# A Minibinder for an Extracellular Solute-Binding Protein

Our target is an extracellular solute-binding protein from Sphingomonadales.

Here is its sequence: MGSAIYYRVAALALMTMSVGGCTGGKRPFRMVQFCLSGPEEIPAFTSFMDGIAQEYRMEFTNRSGQTGDELRSMASDIKTVPVNERAVNIGANRGSAFSFGAGNLGLPADQIVIGFNGDDLATARPFADAVVTRLSSRWHVHEVPDGKGALPLPDCD

And here is our starting binder: DLRDLDLSDPEDRKIAKEYRKKLKKKYKNDPIYLIAIKSVSDEEFEEIVQAYYDRILKDVDPEDIDSVVMLALAAYYYYKNFGR

Folding the sequences together gives this model.
């Protein structure tokens, strides 16, 4: 397919550009990950994060549909795994002060990664702490180590 | 077989290094995938392959394995360098 390189570039760009305008191409100061019980839990997770964004008066953005369409086009040649059929690409920001972005790992689709950013860490870190505490009441949250990317968790439960 | 990788075993590390070299050659004309595969250490590559094998790769048709590994590398690169 003559477009394979193009939508691979688009997929990477969507992962970096999808939320709130404050990322600047810089790795979040904190990332966490956890498993959903399955891809069917994605709508409940999305609503959970939308509720947090509303509580903190943040602008919520959901680009999951667009990301899913691009990933399905990119993975059209893969036959044995339903690649990224239920993509997650959501985010929220309160101006430049604090933000989160959340995506799934793609493969597997039921693993969520959330990053936190903000220009004023004195404000953004307590926000991240509060969100992670709330997530931990529902899911088994793991830190993504500094300097590392996200990996599939070996035993999601 | 990637299922049995043991990172402390020199022979298994050698298998992973040879596979990474094969991927670099296969994707030498794809600048996005080439950046992703070149941005990880040999140890990181081994971790990525092992983690994805335990969840995904063991069930993937052999003809799809390279493409799934390259998607895994792209995802790892994204979250390592940019995140959300």
């Amino acid at each position: 397919m003559g477009s394979a390189i193009y939508y691979r570039v688009a997929a990477l760009a969507l992962m970096t550009m999808s939320v709130g305008g404050c990322t600047g191409g810089k790795r979040p100061f904190r990332m966490v990950q956890f498993c959903l019980s399955g891809p069917e839990e994605i709508p409940a997770f999305t609503s959970f994060m939308d509720g947090i964004a509303q509580e903190y008066r943040m602008e919520f953005t959901n680009r999951s549909g667009q990301t899913g369409d691009e990933l399905r086009s990119m993975a059209s040649d893969i036959k044995t795994v339903p690649v990224n059929e239920r993509a997650v690409n959501i985010g929220a920001n309160r101006g430049s002060a604090f933000s989160f972005g959340a995506g799934n790992l793609g493969l597997p689709a039921d693993q969520i990664v959330i990053g936190f950013n903000g220009d004023d860490l004195a404000t953004a870190r307590p926000f991240a702490d509060a969100v992670v505490t709330r997530l931990s009441s529902r899911w088994h949250v793991h830190e993504v180590p500094d300097g590392k990317g996200a990996l599939p968790l070996p035993d999601c439960d | 077989d990637l299922r049995d990788l043991d990172l402390s075993d020199p022979e298994d590390r050698k298998i992973a290094k040879e596979y990474r070299k094969k991927l670099k050659k296969k994707y030498k004309n794809d600048p996005i995938y080439l950046i992703a595969i070149k941005s990880v250490s040999d140890e990181e590559f081994e971790e990525i392959v092992q983690a994805y094998y335990d969840r995904i790769l063991k069930d993937v048709d052999p003809e799809d394995i390279d493409s799934v590994v390259m998607l895994a590398l792209a995802a790892y690169y994204y979250y390592k360098n940019f995140g959300r």

Every structure and outcome we discuss reflects a prediction model's view of the interface, not a laboratory measurement.

## The third and fourth helices

We begin with three binder substitutions: E to K at position 44, E to M at 47 and Y to N at 52. This variant is predicted to be strongly affinity-lowering. It cannot be placed reliably on the target, so we reason from what is removed: E47's salt bridge to target K148, and Y52's ring against target P152. Either loss could matter. We keep the starting design.

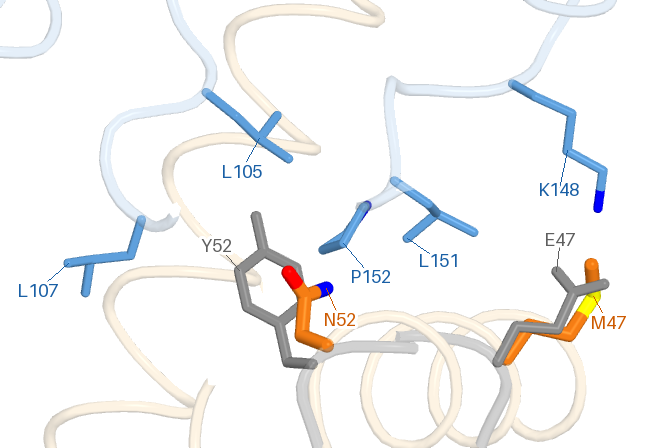
Binder Y to N at 52 and E to M at 47 are overlaid on the earlier pose near target K148, L151 and P152, with old side chains gray, new ones orange and target residues blue. Here and below, any dashes link polar atoms that lie close in one sampled model; some don't hold up in repeat predictions, and the text doesn't count them.

Next, S to V at position 67 and Y to E at 79 together produce a large loss in predicted binding. Again, no dependable pose emerges. S67 touches target I78, while Y79 nestles among target M31, L105, V113 and A150. Burying a carboxylate in those greasy surroundings is probably costly.

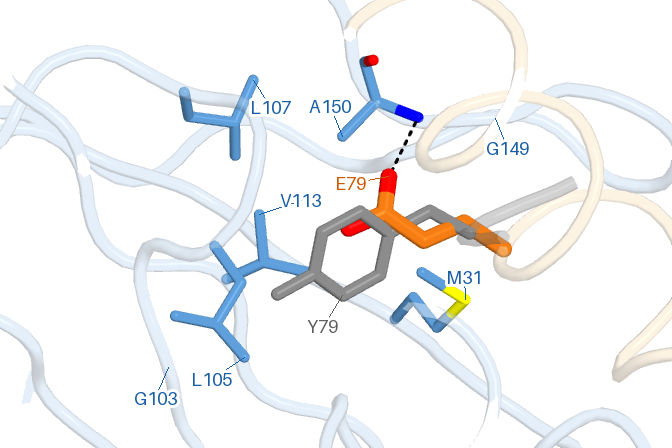
Binder Y to E at 79 is shown with target M31, L105, V113 and A150.

Once I to L at position 48 and R to V at 55 are in the sequence, we expect higher affinity. L48 keeps the contact with target L151. V55 stays against target P108 and P152, giving up arginine's salt bridge to D110, hydrogen bond to L153 and contact with C156. A compact nonpolar group may suit those prolines, though we cannot separate the two substitutions. Both enter the running best.

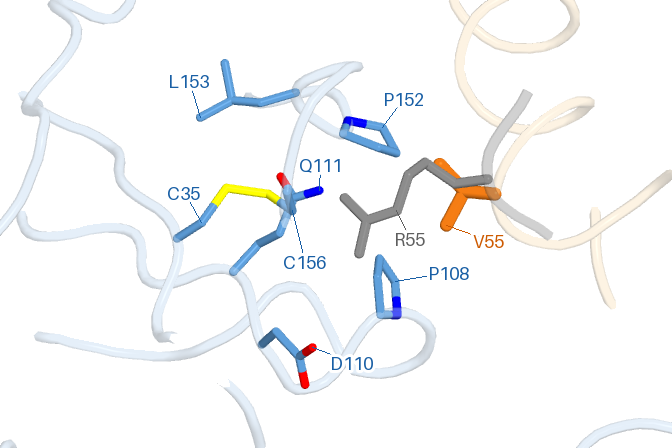
Binder R to V at 55 appears with target P108, D110 and P152.

Now take Y to L at position 33, E to D at 44 and N to E at 81. The prediction classes this variant as sharply affinity-lowering. L33 still meets target R8, D44 gains a salt bridge to target K148, and E81 finds no lasting partner. Elsewhere, binder L71 leaves target M74 and L107, and binder Y79 leaves target A150. That lost packing may outweigh the gains.

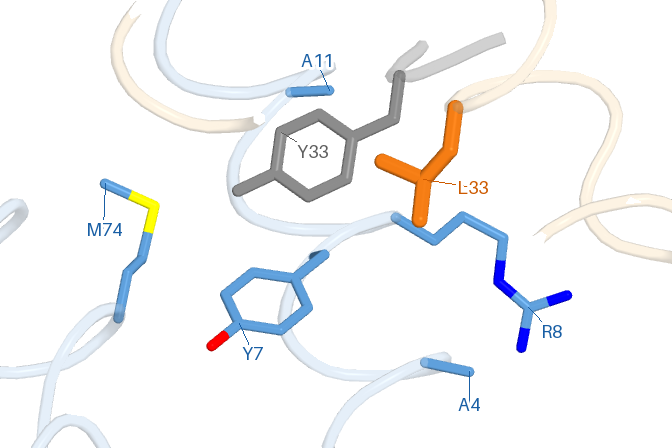
Binder Y to L at 33 is drawn with target Y7, R8 and A11.

## The C-terminal end and the patch around target P152

Introduced into the running best, Y to F at position 78, N to M at 81 and R to P at 84 produce a gain in computed binding. F78 extends its packing from target T16 to L12 and M15, and M81 forms a main-chain hydrogen bond with target R27. Where arginine lay against target V19 and G101, P84 settles onto strand residues M31, G101, A102 and V113 through G115. A small, rigid ring plausibly fits this surface, where glycines leave the backbone accessible. We carry all three forward.

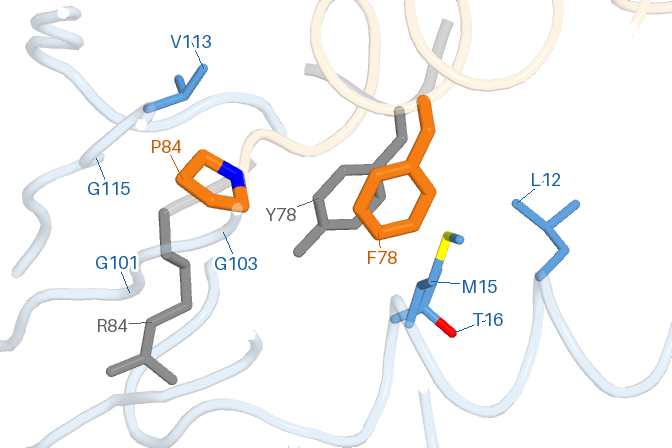
Binder R to P at 84 and Y to F at 78 appear with target L12, M15, G101 and V113.

With A to L at position 51, Y to W at 52 and S to R at 67, modelled affinity is much lower. L51 packs against target L151 and P152, and R67 gains a salt bridge to target D77. But W52 trades target P152 for G106, and binder E47 loses its bridge to target K148. The extra bulk may disturb this patch.

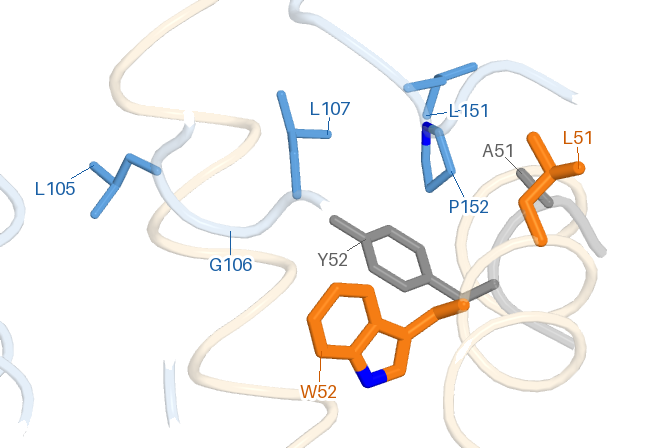
Binder Y to W at 52 and A to L at 51 are shown with target G106, L151 and P152.

Our next variant, F to V at position 78 with K to I at 80, is computed to be heavily affinity-lowering. We have no trustworthy pose to inspect. Valine may fall short of target L12, M15 and T16, and isoleucine may not reproduce lysine's fit against target G147 and K148. Both are also beta-branched, which tends to destabilize helices.

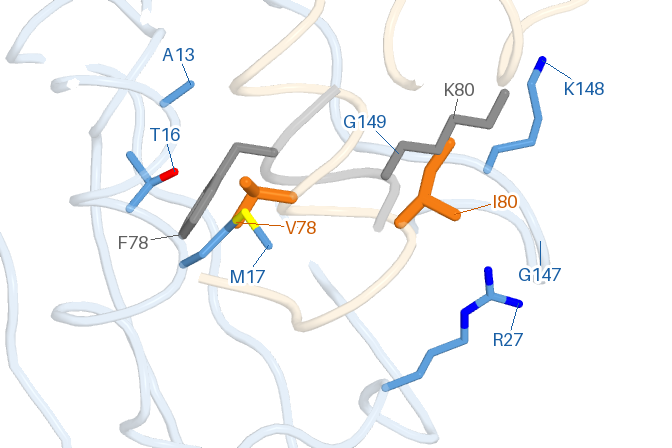
Binder K to I at 80 and F to V at 78 appear with target T16, R27, G147 and K148.

Putting F to Q at position 78 and P to F at 84 into the running best produces a loss in predicted binding. Q78 keeps target M15 and T16 but releases L12. F84 reaches target N89, G103 and L105, abandoning V113 through G115. The larger ring apparently cannot use proline's seat.

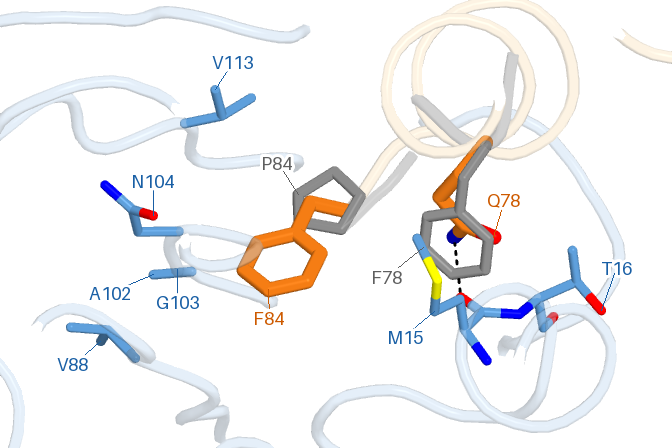
Binder P to F at 84 and F to Q at 78 are drawn with target M15, T16, A102 and G103.

## The second helix and the target's N-terminal region

Once we make P to G at position 31, Y to M at 33 and Y to R at 52, expected affinity is far lower. The binder shifts on the target. G31, like proline, has no stable contact, and position 33 moves from target R8 to A10. R52 retains target P152 and hydrogen-bonds to G106, yet the bridge from binder E47 to target K148 disappears again. Simply touching P152 seems insufficient.

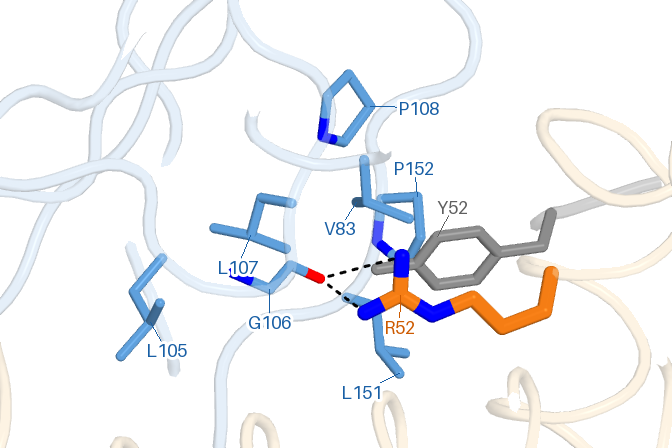
Binder Y to R at 52 is shown with target G106, L151 and P152.

The pair Y to R at position 33 and F to Y at 78 is predicted to be affinity-preserving. R33 lies against target Y6 instead of R8, and Y78 holds target L12 while losing M15 and T16. New packing elsewhere, including binder I35 against target L14, may compensate. The running best stays as it is.

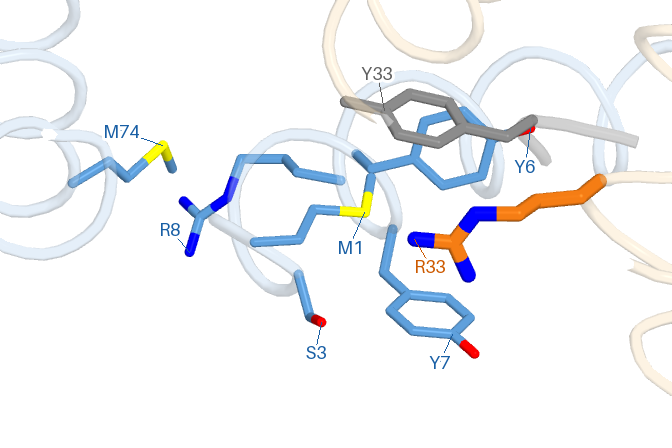
Binder Y to R at 33 appears with target Y6, Y7 and R8.

## The target's strands and neighboring loops

In this step, M to Y at position 81, G to F at 83 and P to V at 84 produce a steep loss in modelled binding. F83 takes over proline's strand site, while V84 moves to target S99 through G101 and N117. Y81 lacks the main-chain bond to target R27, and binder Y79 loses target V113 and A150. Filling the site this way seems to unseat the neighbors.

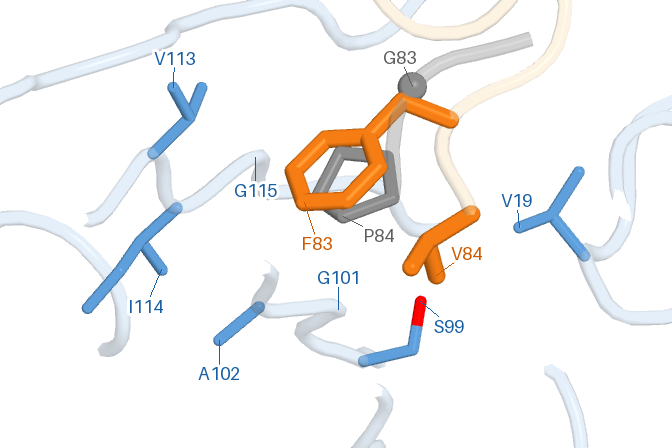
Binder P to V at 84 and G to F at 83 appear near target S99, G101 and V113, with the old binder overlaid on the new pose.

With I to V at position 32 and Y to I at 79, predicted affinity is about unchanged. V32 keeps target V9 and adds L12. I79 gives up the hydrogen bond to target N104, but retains V113 and A150 and picks up M31 and G149. Recalling the glutamate variant, we can infer that nonpolar packing matters more here than that bond. Neither substitution is kept.

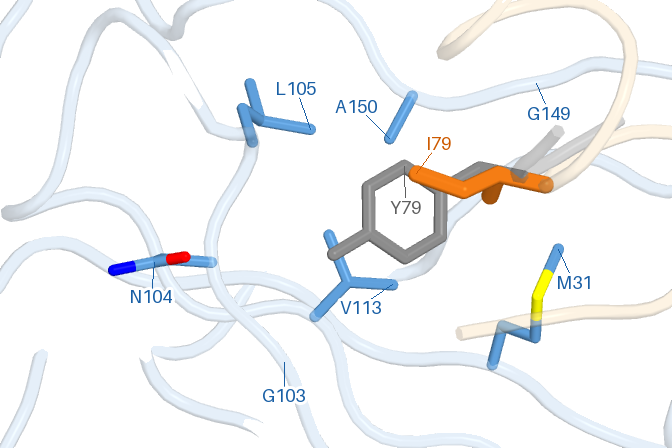
Binder Y to I at 79 is drawn with target M31, N104, V113 and A150.

Consider Y to F at position 33 with P to R at 84. The prediction marks it as strongly affinity-lowering. F33 loses target R8, and R84 only grazes the target where proline sat snugly. Binder M81 also loses its backbone bond to target R27, suggesting that proline helps position the preceding residues.

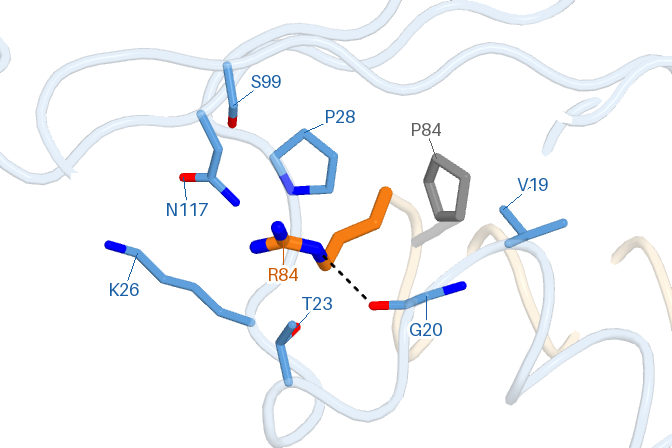
Binder P to R at 84 appears near target G20, P28 and N117, with the old binder superimposed on the new pose.

Introducing Y to K at position 33 and P to Q at 84 produces a large drop in computed binding. The pose moves, K33 meets target Y6, and Q84 merely brushes target R27 and G147. Proline's strand packing and binder M81's backbone bond vanish again, so arginine's charge is unlikely to be the whole story at 84.

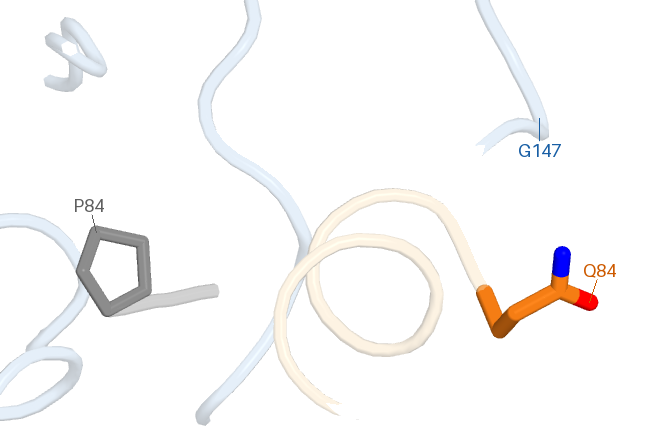
Binder P to Q at 84 is shown with target G147, the old binder overlaid on the new pose.

Once Y to Q at position 52 and P to R at 84 are in place, we expect much lower affinity. No convincing bound arrangement appears. Flexible polar chains replace the rings that rested on target P152 and on the strands, plausibly weakening both anchors at once.

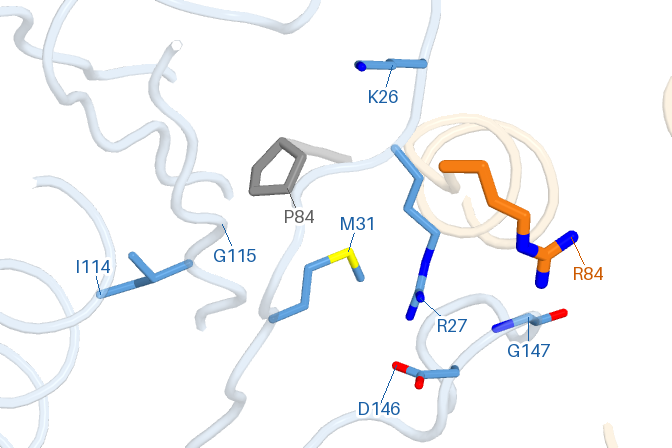
Binder P to R at 84 is overlaid on the earlier pose near target R27, M31, I114 and G115.

The variant with P to I at position 31 and Y to W at 79 is modelled as severely affinity-lowering. Its placement is uncertain too. Binder P31 has no consistent target contact, whereas Y79 fits against target L105, V113 and A150. Tryptophan may be too large there, although removing proline could also alter the binder's second helix.

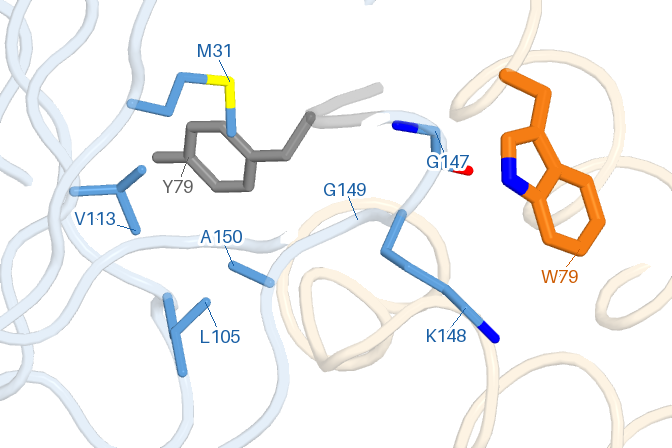
Binder Y to W at 79 is superimposed on the earlier pose among target M31, L105, V113 and A150.

Introduced into the running best, I to E at position 32 and F to W at 82 produce a gain in predicted binding. E32 lets go of target V9, and W82 rests on target G25 as phenylalanine did. The binder repositions: its F78 gains target L105, while its L71 and P84 lose target I78 and G115, respectively. These contacts do not clearly explain the gain. We keep both substitutions.

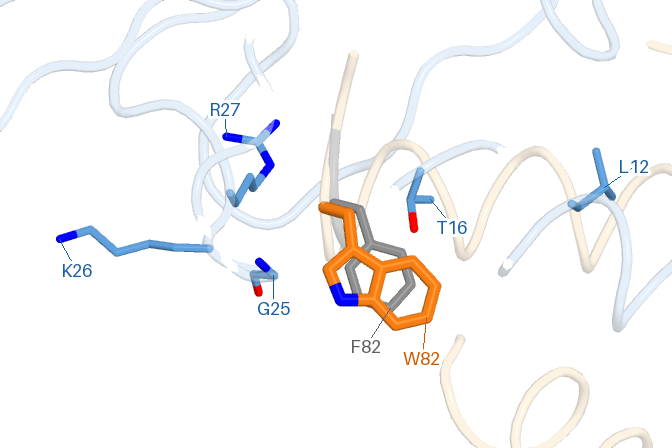
Binder F to W at 82 appears with target G25, K26 and R27.

## The whole interface

That brings us to our best design overall: DLRDLDLSDPEDRKIAKEYRKKLKKKYKNDPEYLIAIKSVSDEEFEELVQAYYDVILKDVDPEDIDSVVMLALAAYYFYKMWGP

It carries E32, L48, V55, F78, M81, W82 and P84. Its interface is modelled with confidence, and its predicted binding is far better than the starting design's.

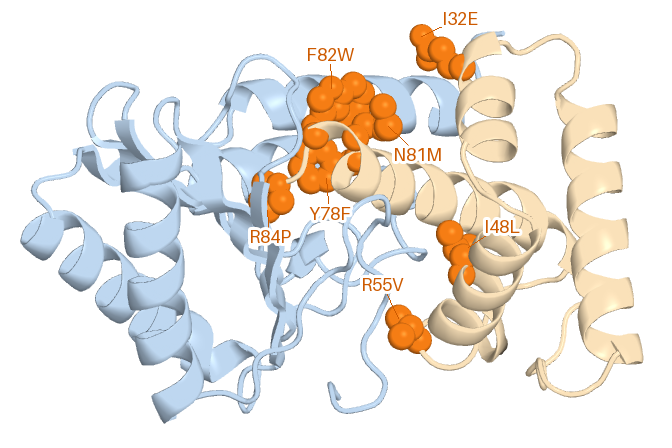
The final complex shows the target in pale blue and the binder in pale orange, with side chains that differ from the start as orange spheres.

So what does this target want? Our substitutions always come in groups, so preferences at single positions remain inferences.

Around target P108, L151 and P152, the predictions favor modest nonpolar side chains, namely binder L48, A51 and V55, alongside tyrosine at 52. They also favor an acid at binder position 47 to pair with target K148.

On the fourth helix, they favor an aromatic ring at binder position 78, and tyrosine at 79 against target L105, V113 and A150, with isoleucine tolerated. Binder Y76 hydrogen-bonds to target G149, the backbones of K80 and M81 engage target R27, and an aromatic ring at 82 covers target G25. At binder position 84, they favor proline lying against the target's strands.

Finally, the predictions argue against replacing binder Y52 or P84, putting an acid or tryptophan at 79, and trading away established packing for a new salt bridge.